Interviewer: The target is a DUF4440 domain-containing protein from Rhodanobacteraceae: MNHIPSKSLLSRRASTLLTSLAIGLTSVAGHAADTTHAKPDETAHTEAAVLATEDHWEQAEGTGDLMYLEQLLIPEYRSVGFNGNVHAKADILAHATKNRDSDKGMKEIKAYLKAHPTGHTVVISGDVAIVSFYDQTLGPQKGVRSSDVFVYYNGGWHAAYSQHTEVGKS

The starting design is an 80-residue minibinder: SLAGPSVKSVDAMLENLQIVLKIIEEKLAAAAASETERRAAREARIILSKFAIENAEQLKEQRKVLVKRERARTGGPVED

Here is the predicted structure of the unmutated complex.
């Protein structure tokens, strides 16, 4: 999580955080008028539950909720950047720990996503879900495309793999 | 500043893709006790295979371009 993105620190970090924050910020921003007292169900085999899990993941990284992250990420979890850098579960937890002392990162991410709305897709088949993201201002054929792979077990969705690929070469 | 993709970085991504697919298949198999869960695991393997194939094809094409670029930079033999 402290590793530098391909083009700039902001671009790389936004791609990683955009995967988690796009779901969360889109959900929060999109439901301001429809807010009820119920929390989204994260346990169903539905796109809504997978997206709610993405939102929860974003919030947990931004607030340093290590108990949630420990159960969310499988032990073998890894994120692979387009430059080949690999971030393991321990790296995610370490990054989240640094966020406990400040809401500055969450504010920066919220501002970034407002300026860079995301496109996404969700595919669920059986006990696997794949969520993919791209920057709508660049379109799906430019920039970085991110994918998160979840597996369902023990009554919930768990993050197994993330990748960030550079698309649209020349 | 951060460098873009290289042959080495593409090979790392291809390797990690294979590792993760094996890990996910093991998780699905370990969790599938009932016939319903085994069916769900089979369905999940379909989208995992599609994801793996599509990403591997894309990475292999990118690798071809990077190999040519790296050979030209190092002055190696030109192969056509």
């Amino acid at each position: 999580m402290n590793h530098i993105p391909s083009k700039s620190l902001l671009s790389r970090r936004a791609s990683t955080l955009l995967t988690s924050l796009a779901i969360g910020l889109t959900s929060v921003a999109g439901h301001a008028a429809d807010t009820t007292h119920a929390k989204p169900d994260e346990t169903a085999h539905t796109e809504a539950a997978v997206l709610a899990t993405e939102d929860h993941w974003e919030q947990a990284e931004g607030t340093g909720d290590l108990m949630y992250l420990e159960q969310l990420l499988i032990p073998e979890y890894r994120s692979v950047g387009f430059n080949g850098n690999v971030h393991a579960k321990a790296d995610i937890l370490a990054h989240a720990t640094k966020n406990r002392d400040s809401d500055k990162g969450m504010k920066e991410i919220k501002a970034y996503l407002k300026a860079h709305p995301t496109g996404h897709t969700v595919v669920i088949s059986g006990d696997v879900a794949i969520v993919s993201f791209y920057d709508q201002t660049l379109g799906p054929q430019k920039g970085v495309r991110s994918s998160d792979v979840f597996v369902y077990y023990n009554g919930g969705w768990h993050a197994a793999y993330s990748q960030h690929t550079e698309v649209g070469k020349s | 500043s951060l460098a873009g993709p290289s042959v080495k970085s593409v090979d790392a991504m291809l390797e990690n893709l294979q590792i993760v697919l094996k890990i996910i298949e093991e998780k699905l198999a370990a969790a599938a006790a009932s016939e319903t869960e085994r069916r769900a695991a089979r369905e999940a393997r379909i989208i995992l295979s599609k994801f793996a194939i599509e990403n591997a094809e894309q990475l292999k094409e990118q690798r071809k371009v990077l190999v040519k670029r790296e050979r030209a930079r190092t002055g190696g033999p030109v192969e056509d």

Where do they meet?

Designer: Two binder helices lie across the target's strands, covering Val128, Ile130, Val149 and Tyr161, with Glu76, Arg78 and Thr165 alongside. Structures and outcomes here are computed, with predicted interface scores standing in for measured affinities. Every substitution is in the binder, its contact partners are the target's, and each trial faces the incumbent, the best design so far.

Interviewer: The first trial changes leucine 17 to asparagine and glutamine 62 to tyrosine.

Designer: Leu17, in the first helix, grazes Tyr161 and Gln163; Gln62, in the second, has no steady partner. The pair is predicted to be strongly deleterious, leaving no reliable pose. Such sparse contacts don't explain it.

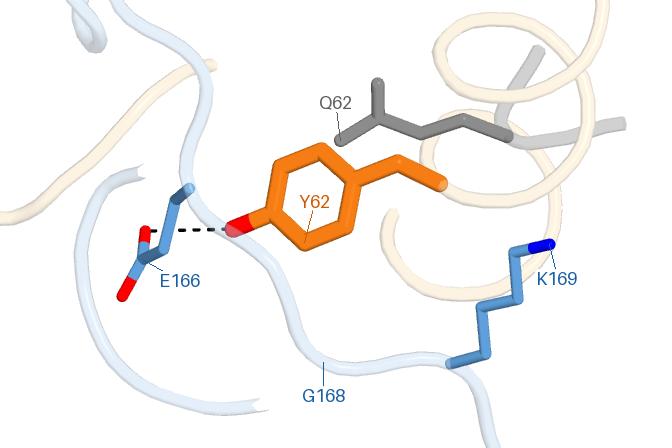
Glutamine 62 to tyrosine near target Glu166 and Lys169, with the old side chain gray, the new orange and target residues blue. The close-ups each come from a single predicted structure, whose polar contacts are dashed; the text follows the consensus of the predictions, so the two can differ.

Interviewer: What about methionine 13 to glutamate and lysine 27 to arginine?

Designer: Met13 packs against Val80 and Thr165, Lys27 against Ile74. This variant is superior by the score and becomes the incumbent. Glu13 keeps Val80, hydrogen-bonds to Thr165 and makes a backbone hydrogen bond with Gln163. Arg27 keeps Ile74 and adds a salt bridge to Glu76. Either residue's new polar bonds could be responsible.

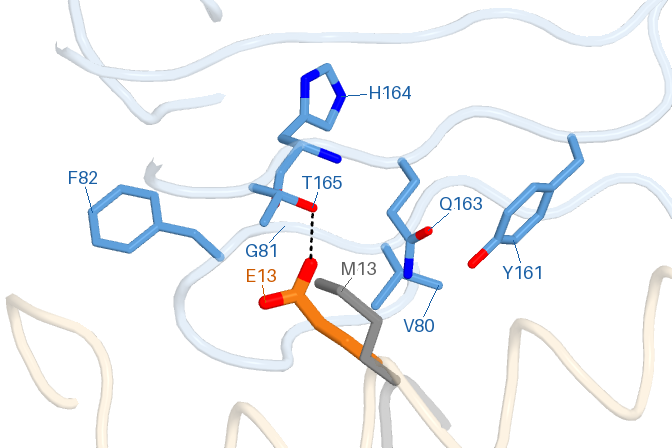
Methionine 13 to glutamate, with target Val80, Gln163 and Thr165.

Interviewer: Arginine 27 to phenylalanine, with alanine 44 to glutamate?

Designer: Arg27 holds Ile74 and Glu76, while Ala44 rests on Val128. The result is far inferior by the score, with no dependable placement. Phenylalanine cannot form the salt bridge, and glutamate probably pushes charge against a hydrophobic surface.

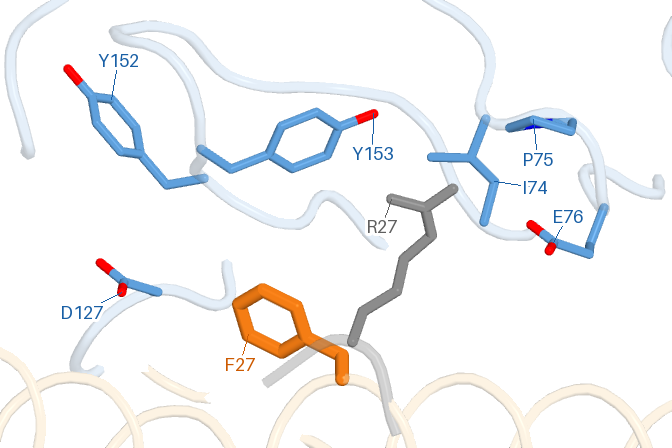
Arginine 27 to phenylalanine, overlaid on the earlier pose, near target Ile74 and Glu76.

Interviewer: Alanine 44 to valine and glutamine 58 to asparagine?

Designer: Ala44 meets Val128; Gln58 hydrogen-bonds to Arg145 and touches Val167. These are predicted to be severely deleterious, and the pose becomes uncertain. Branched valine may crowd Val128, or the shorter amide may miss Arg145.

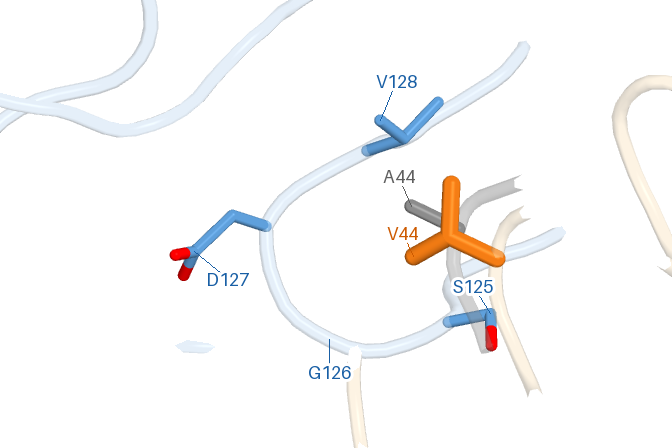
Alanine 44 to valine, beside target Ser125 and Val128.

Interviewer: Serine 1 to aspartate, plus leucine 59 to serine?

Designer: Terminal Ser1 has no stable contact, and Leu59 leans on Thr165. The variant is much inferior by the score and lacks a trustworthy pose. Losing leucine's packing is a plausible cause.

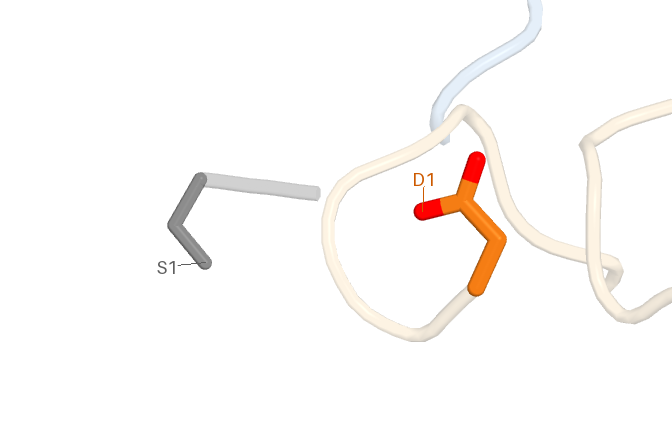
Serine 1 to aspartate, overlaid on the earlier pose, with no target residue close enough to draw.

Interviewer: Isoleucine 19 to aspartate and leucine 28 to methionine?

Designer: Ile19 brushes Arg78, and Leu28 packs against Val128. Together they are predicted to be deleterious. Asp19 gains a salt bridge to Arg78 and Met28 keeps Val128, but binder Ser9 and Glu13 lose hydrogen bonds with Phe82 and Gln163. Those losses may outweigh the new charge pair.

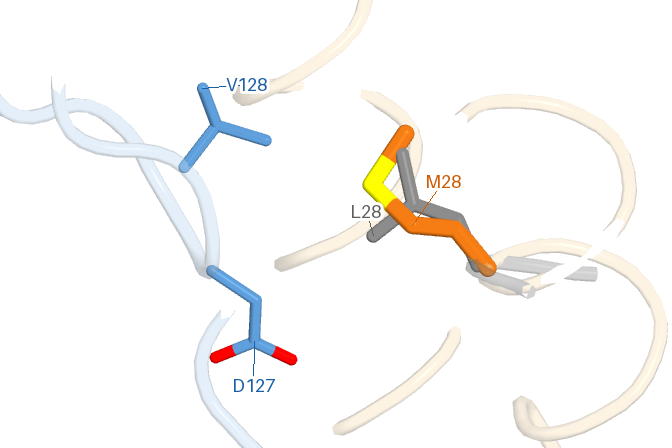
Leucine 28 to methionine, with target Asp127 and Val128.

Interviewer: Alanine 44 to arginine and isoleucine 47 to arginine?

Designer: Both touch Val128, and Ile47 also covers Val123, Ile124, Ser125 and Ile130. By the score this is far inferior, and no convincing complex emerges. Long, charged side chains likely suit this nonpolar patch poorly.

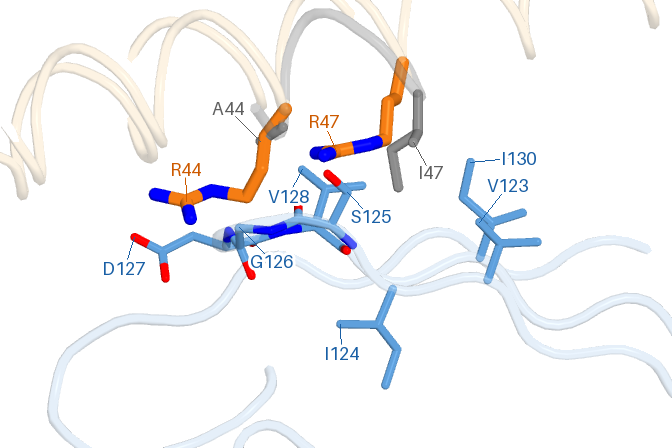
Alanine 44 and isoleucine 47 to arginine, overlaid on the earlier pose, near target Val123, Val128 and Ile130.

Interviewer: Proline 5 to aspartate, with glutamate 43 to proline?

Designer: Pro5, in the opening loop, touches Phe82 and Glu166. Glu43 lies against Ser125, with a backbone hydrogen bond. The trial is predicted to be highly deleterious, without a settled pose. Proline may distort the second helix, and Asp5 may repel Glu166.

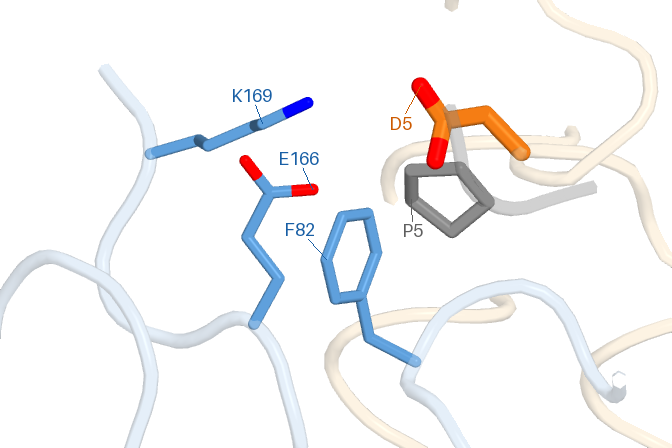
Proline 5 to aspartate, near target Phe82 and Glu166.

Interviewer: Glutamate 13 to asparagine and phenylalanine 51 to tyrosine?

Designer: Glu13 links Val80, Gln163 and Thr165; Phe51 sits among Ile130, Ser147, Val149 and Tyr161. This one is far inferior by the score. Tyr51 keeps that packing and hydrogen-bonds to Ser147, whereas Asn13 retains only Val80. I suspect the shorter side chain cannot reach its polar partners.

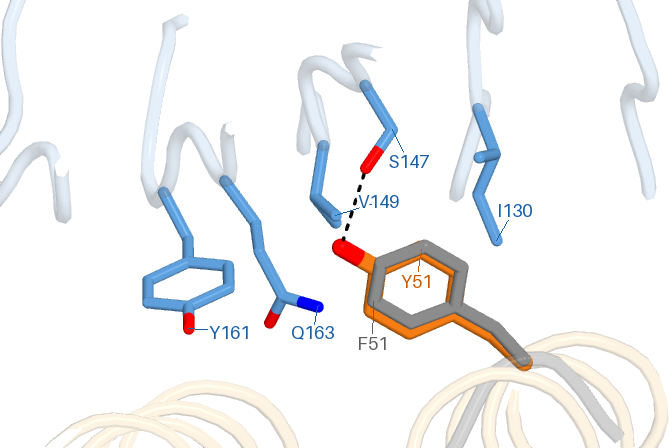
Phenylalanine 51 to tyrosine, among target Ile130, Ser147, Val149 and Tyr161.

Interviewer: Glutamate 13 to threonine and glutamate 43 to tyrosine?

Designer: Glu13 bonds with Gln163 and Thr165, Glu43 with Ser125. The prediction is strongly deleterious. Thr13 still touches Val80 and Tyr43 still touches Ser125, but those hydrogen bonds disappear, suggesting that packing alone is insufficient here.

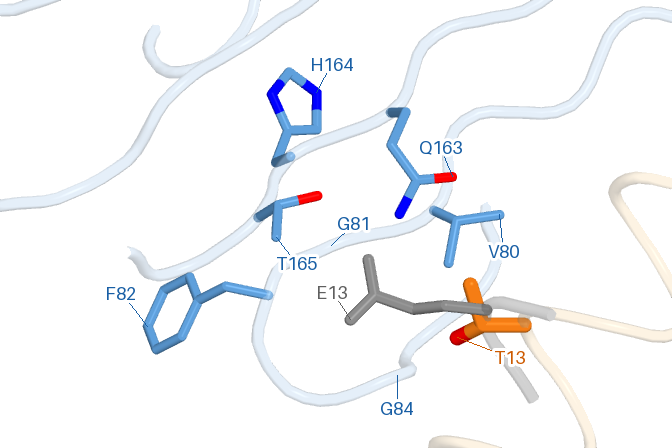
Glutamate 13 to threonine, with target Val80, Gln163 and Thr165.

Interviewer: Glutamate 43 to aspartate and leucine 59 to isoleucine?

Designer: The originals pack against Ser125 and Thr165, respectively. The variant is inferior by the score, by a wide margin. Asp43 keeps the backbone hydrogen bond but loses the packing, and Ile59 merely skims Gln163. Length and branching seem to matter even when chemistry is conserved.

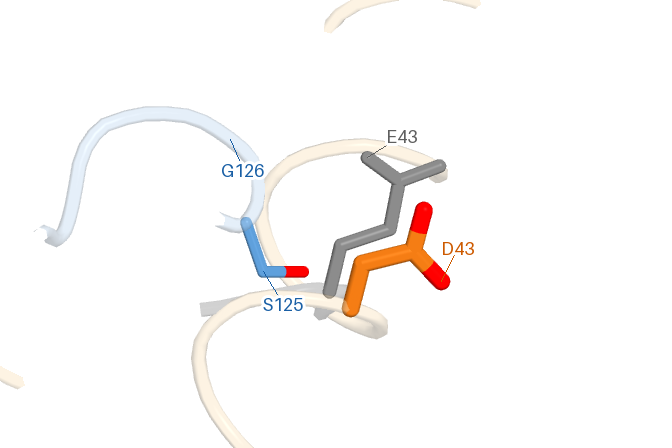
Glutamate 43 to aspartate, beside target Ser125 and Gly126.

Interviewer: Arginine 27 to lysine, with leucine 28 to isoleucine?

Designer: Arg27 engages Ile74 and Glu76, and Leu28 meets Val128. This is predicted to be heavily deleterious. Ile28 keeps Val128, but Lys27 only brushes Ile74, Pro75 and Tyr153, with no salt bridge. Arginine's broader charged group may reach Glu76 more readily.

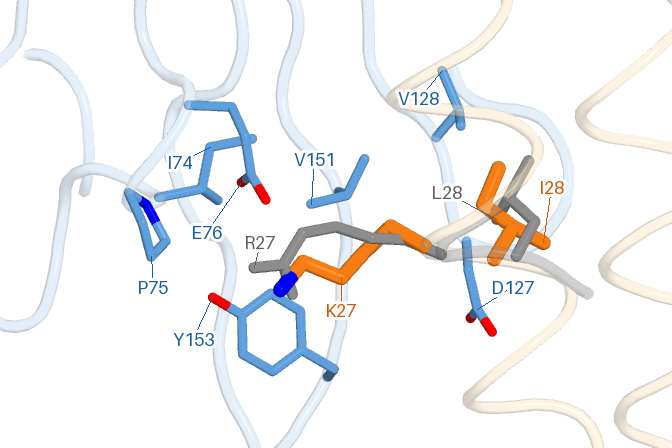
Arginine 27 to lysine and leucine 28 to isoleucine, near target Ile74, Glu76 and Val128.

Interviewer: Isoleucine 23 to lysine and leucine 28 to serine?

Designer: Ile23 rests against Glu76, Leu28 against Val128. The pair is much inferior by the score, with no credible pose. Serine probably leaves Val128 poorly covered, and lysine may be repelled by target Arg78.

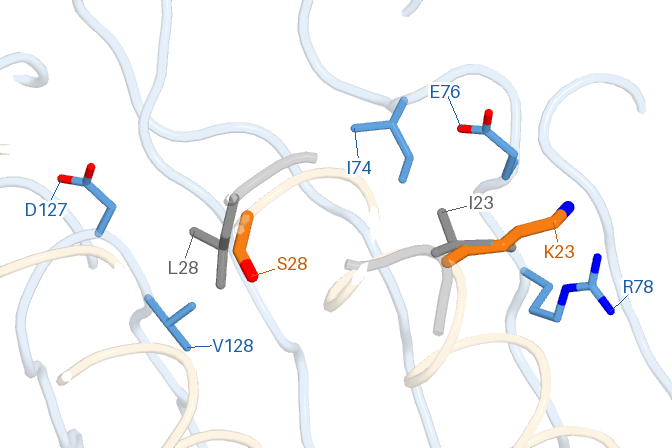
Isoleucine 23 to lysine and leucine 28 to serine, overlaid on the earlier pose, near target Glu76, Arg78 and Val128.

Interviewer: Valine 20 to serine and arginine 69 to glutamate?

Designer: Val20 packs against Arg78 and Tyr161; Arg69 has no lasting contact. The combination is predicted to be beneficial, and both enter the incumbent. Ser20 keeps only Tyr161, Glu69 finds no steady partner, and binder Glu13 loses Val80 and Gln163. The contacts don't explain the gain.

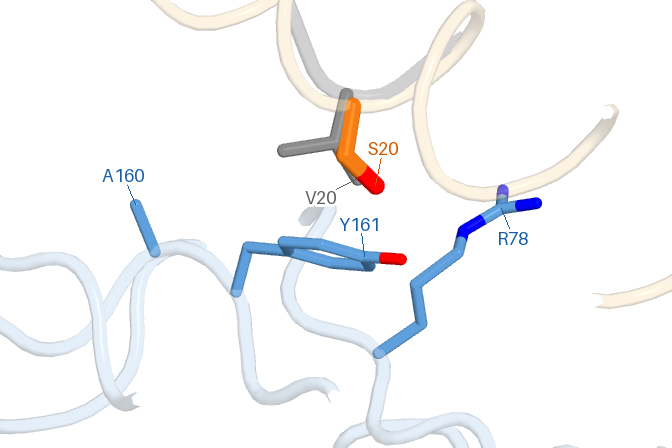
Valine 20 to serine, with target Arg78 and Tyr161.

Interviewer: Leucine 17 to arginine and isoleucine 47 to phenylalanine?

Designer: Leu17 now has a backbone hydrogen bond with Tyr161, and Ile47 fills the patch around Val123, Val128 and Ile130. The result is far inferior by the score, its pose unresolved. The ring may be too bulky, or arginine awkward to accommodate.

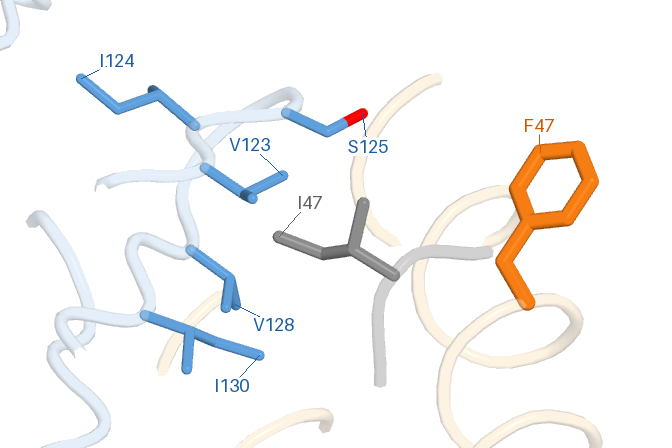
Isoleucine 47 to phenylalanine, overlaid on the earlier pose, near target Val123, Val128 and Ile130.

Interviewer: Asparagine 16 to methionine and asparagine 55 to glutamine?

Designer: Asn16 hydrogen-bonds to Arg78 and packs against it and Val80; Asn55 grazes Arg145 and Gln163. These are predicted to be neutral, so the incumbent stays. Met16 adds packing with Val86 and Tyr161, perhaps offsetting its lost hydrogen bond. Gln55 remains peripheral.

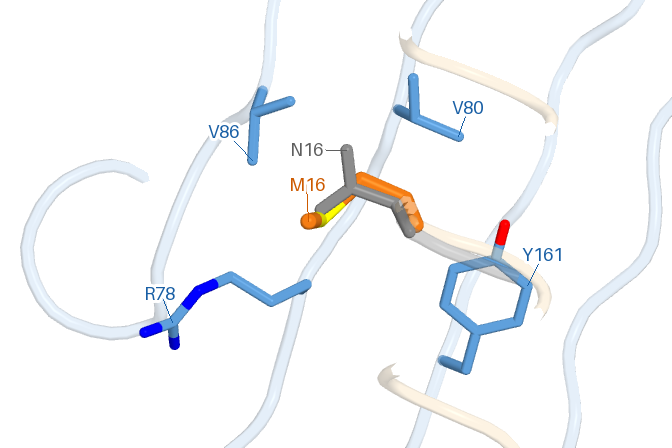
Asparagine 16 to methionine, among target Arg78, Val80, Val86 and Tyr161.

Interviewer: Alanine 12 to isoleucine, with phenylalanine 51 to tyrosine?

Designer: Ala12 touches Gly84, and Phe51 touches Ile130, Ser147 and Val149. The variant is about level by the score and isn't kept. Ile12 retains Gly84; Tyr51 adds Tyr161 and a hydrogen bond to Ser147. Tyrosine thus looks tolerable, pointing toward binder Asn13 in the earlier pairing, though the background differs.

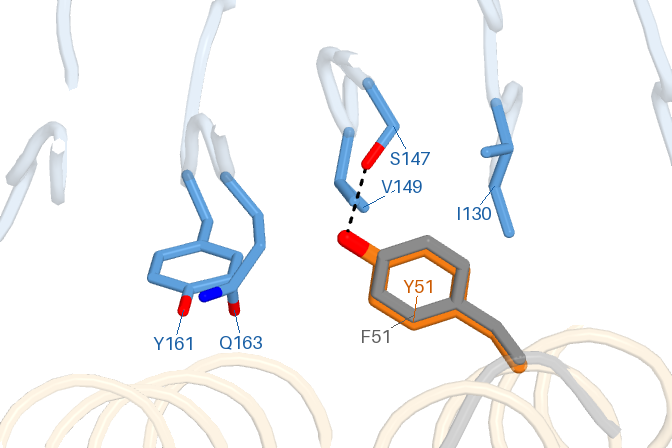
Phenylalanine 51 to tyrosine, with target Ile130, Ser147, Val149 and Tyr161.

Interviewer: Proline 5 to alanine and glutamine 58 to threonine?

Designer: Pro5 packs against Phe82 and Glu166, while Gln58 hydrogen-bonds to Arg145. The change is predicted to be neutral, leaving the incumbent in place. Ala5 trades its packing for a backbone hydrogen bond with Glu166, and Thr58 still bonds to Arg145. Length alone therefore seems not to decide position 58.

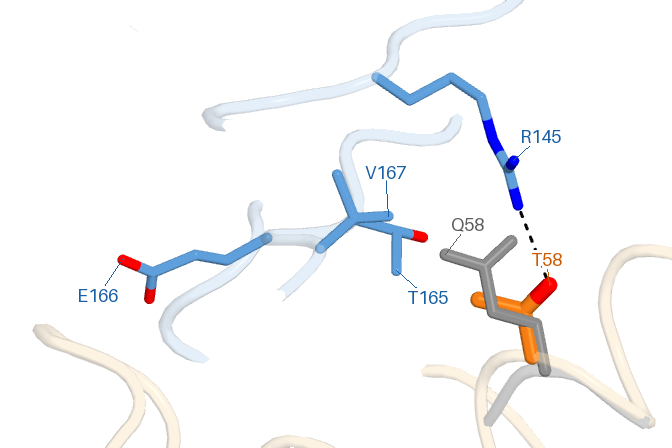
Glutamine 58 to threonine, near target Arg145 and Val167.

Interviewer: Which design is best overall?

Designer: The one carrying Glu13, Ser20, Arg27 and Glu69. It is superior to the start by the score, with a confidently predicted interface: SLAGPSVKSVDAELENLQISLKIIEERLAAAAASETERRAAREARIILSKFAIENAEQLKEQRKVLVKEERARTGGPVED

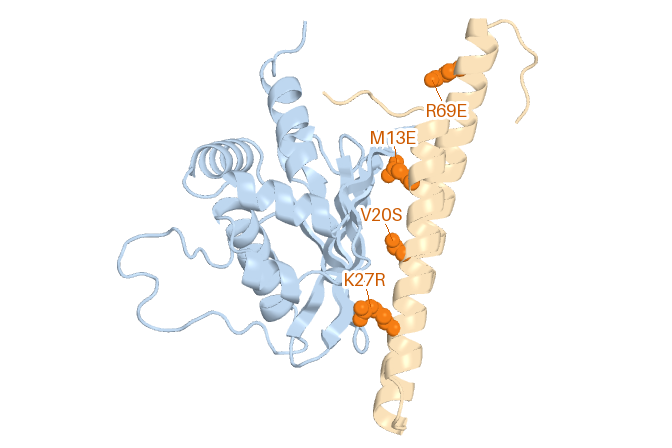
The final complex, with the target pale blue, the binder pale orange and side chains differing from the start as orange spheres.

Interviewer: What does this target want from a binder?

Designer: Substitutions came in pairs, so individual preferences are inferences. The predictions favor a hydrophobic core: binder Ile24 against Val149 and Val151, Leu28, Leu48 and small Ala44 against Val128, Ile47 across Val123 and Ile130, and phenylalanine or tyrosine at 51 over Val149.

Around it, they favor binder Glu13 bonding to Thr165, Arg27 pairing with Glu76, Glu43 against Ser125, Leu59 near Thr165 and a hydrogen-bonding partner for Arg145 at 58. Serine suits position 20, at least alongside Glu69, and positions 5, 12, 16 and 55 allow some variation.

They disfavor charge or extra bulk at 44 and 47, short polar residues at 13, proline at 43, and replacing binder Leu17, Arg27 or Leu28, even where the replacement looks conservative.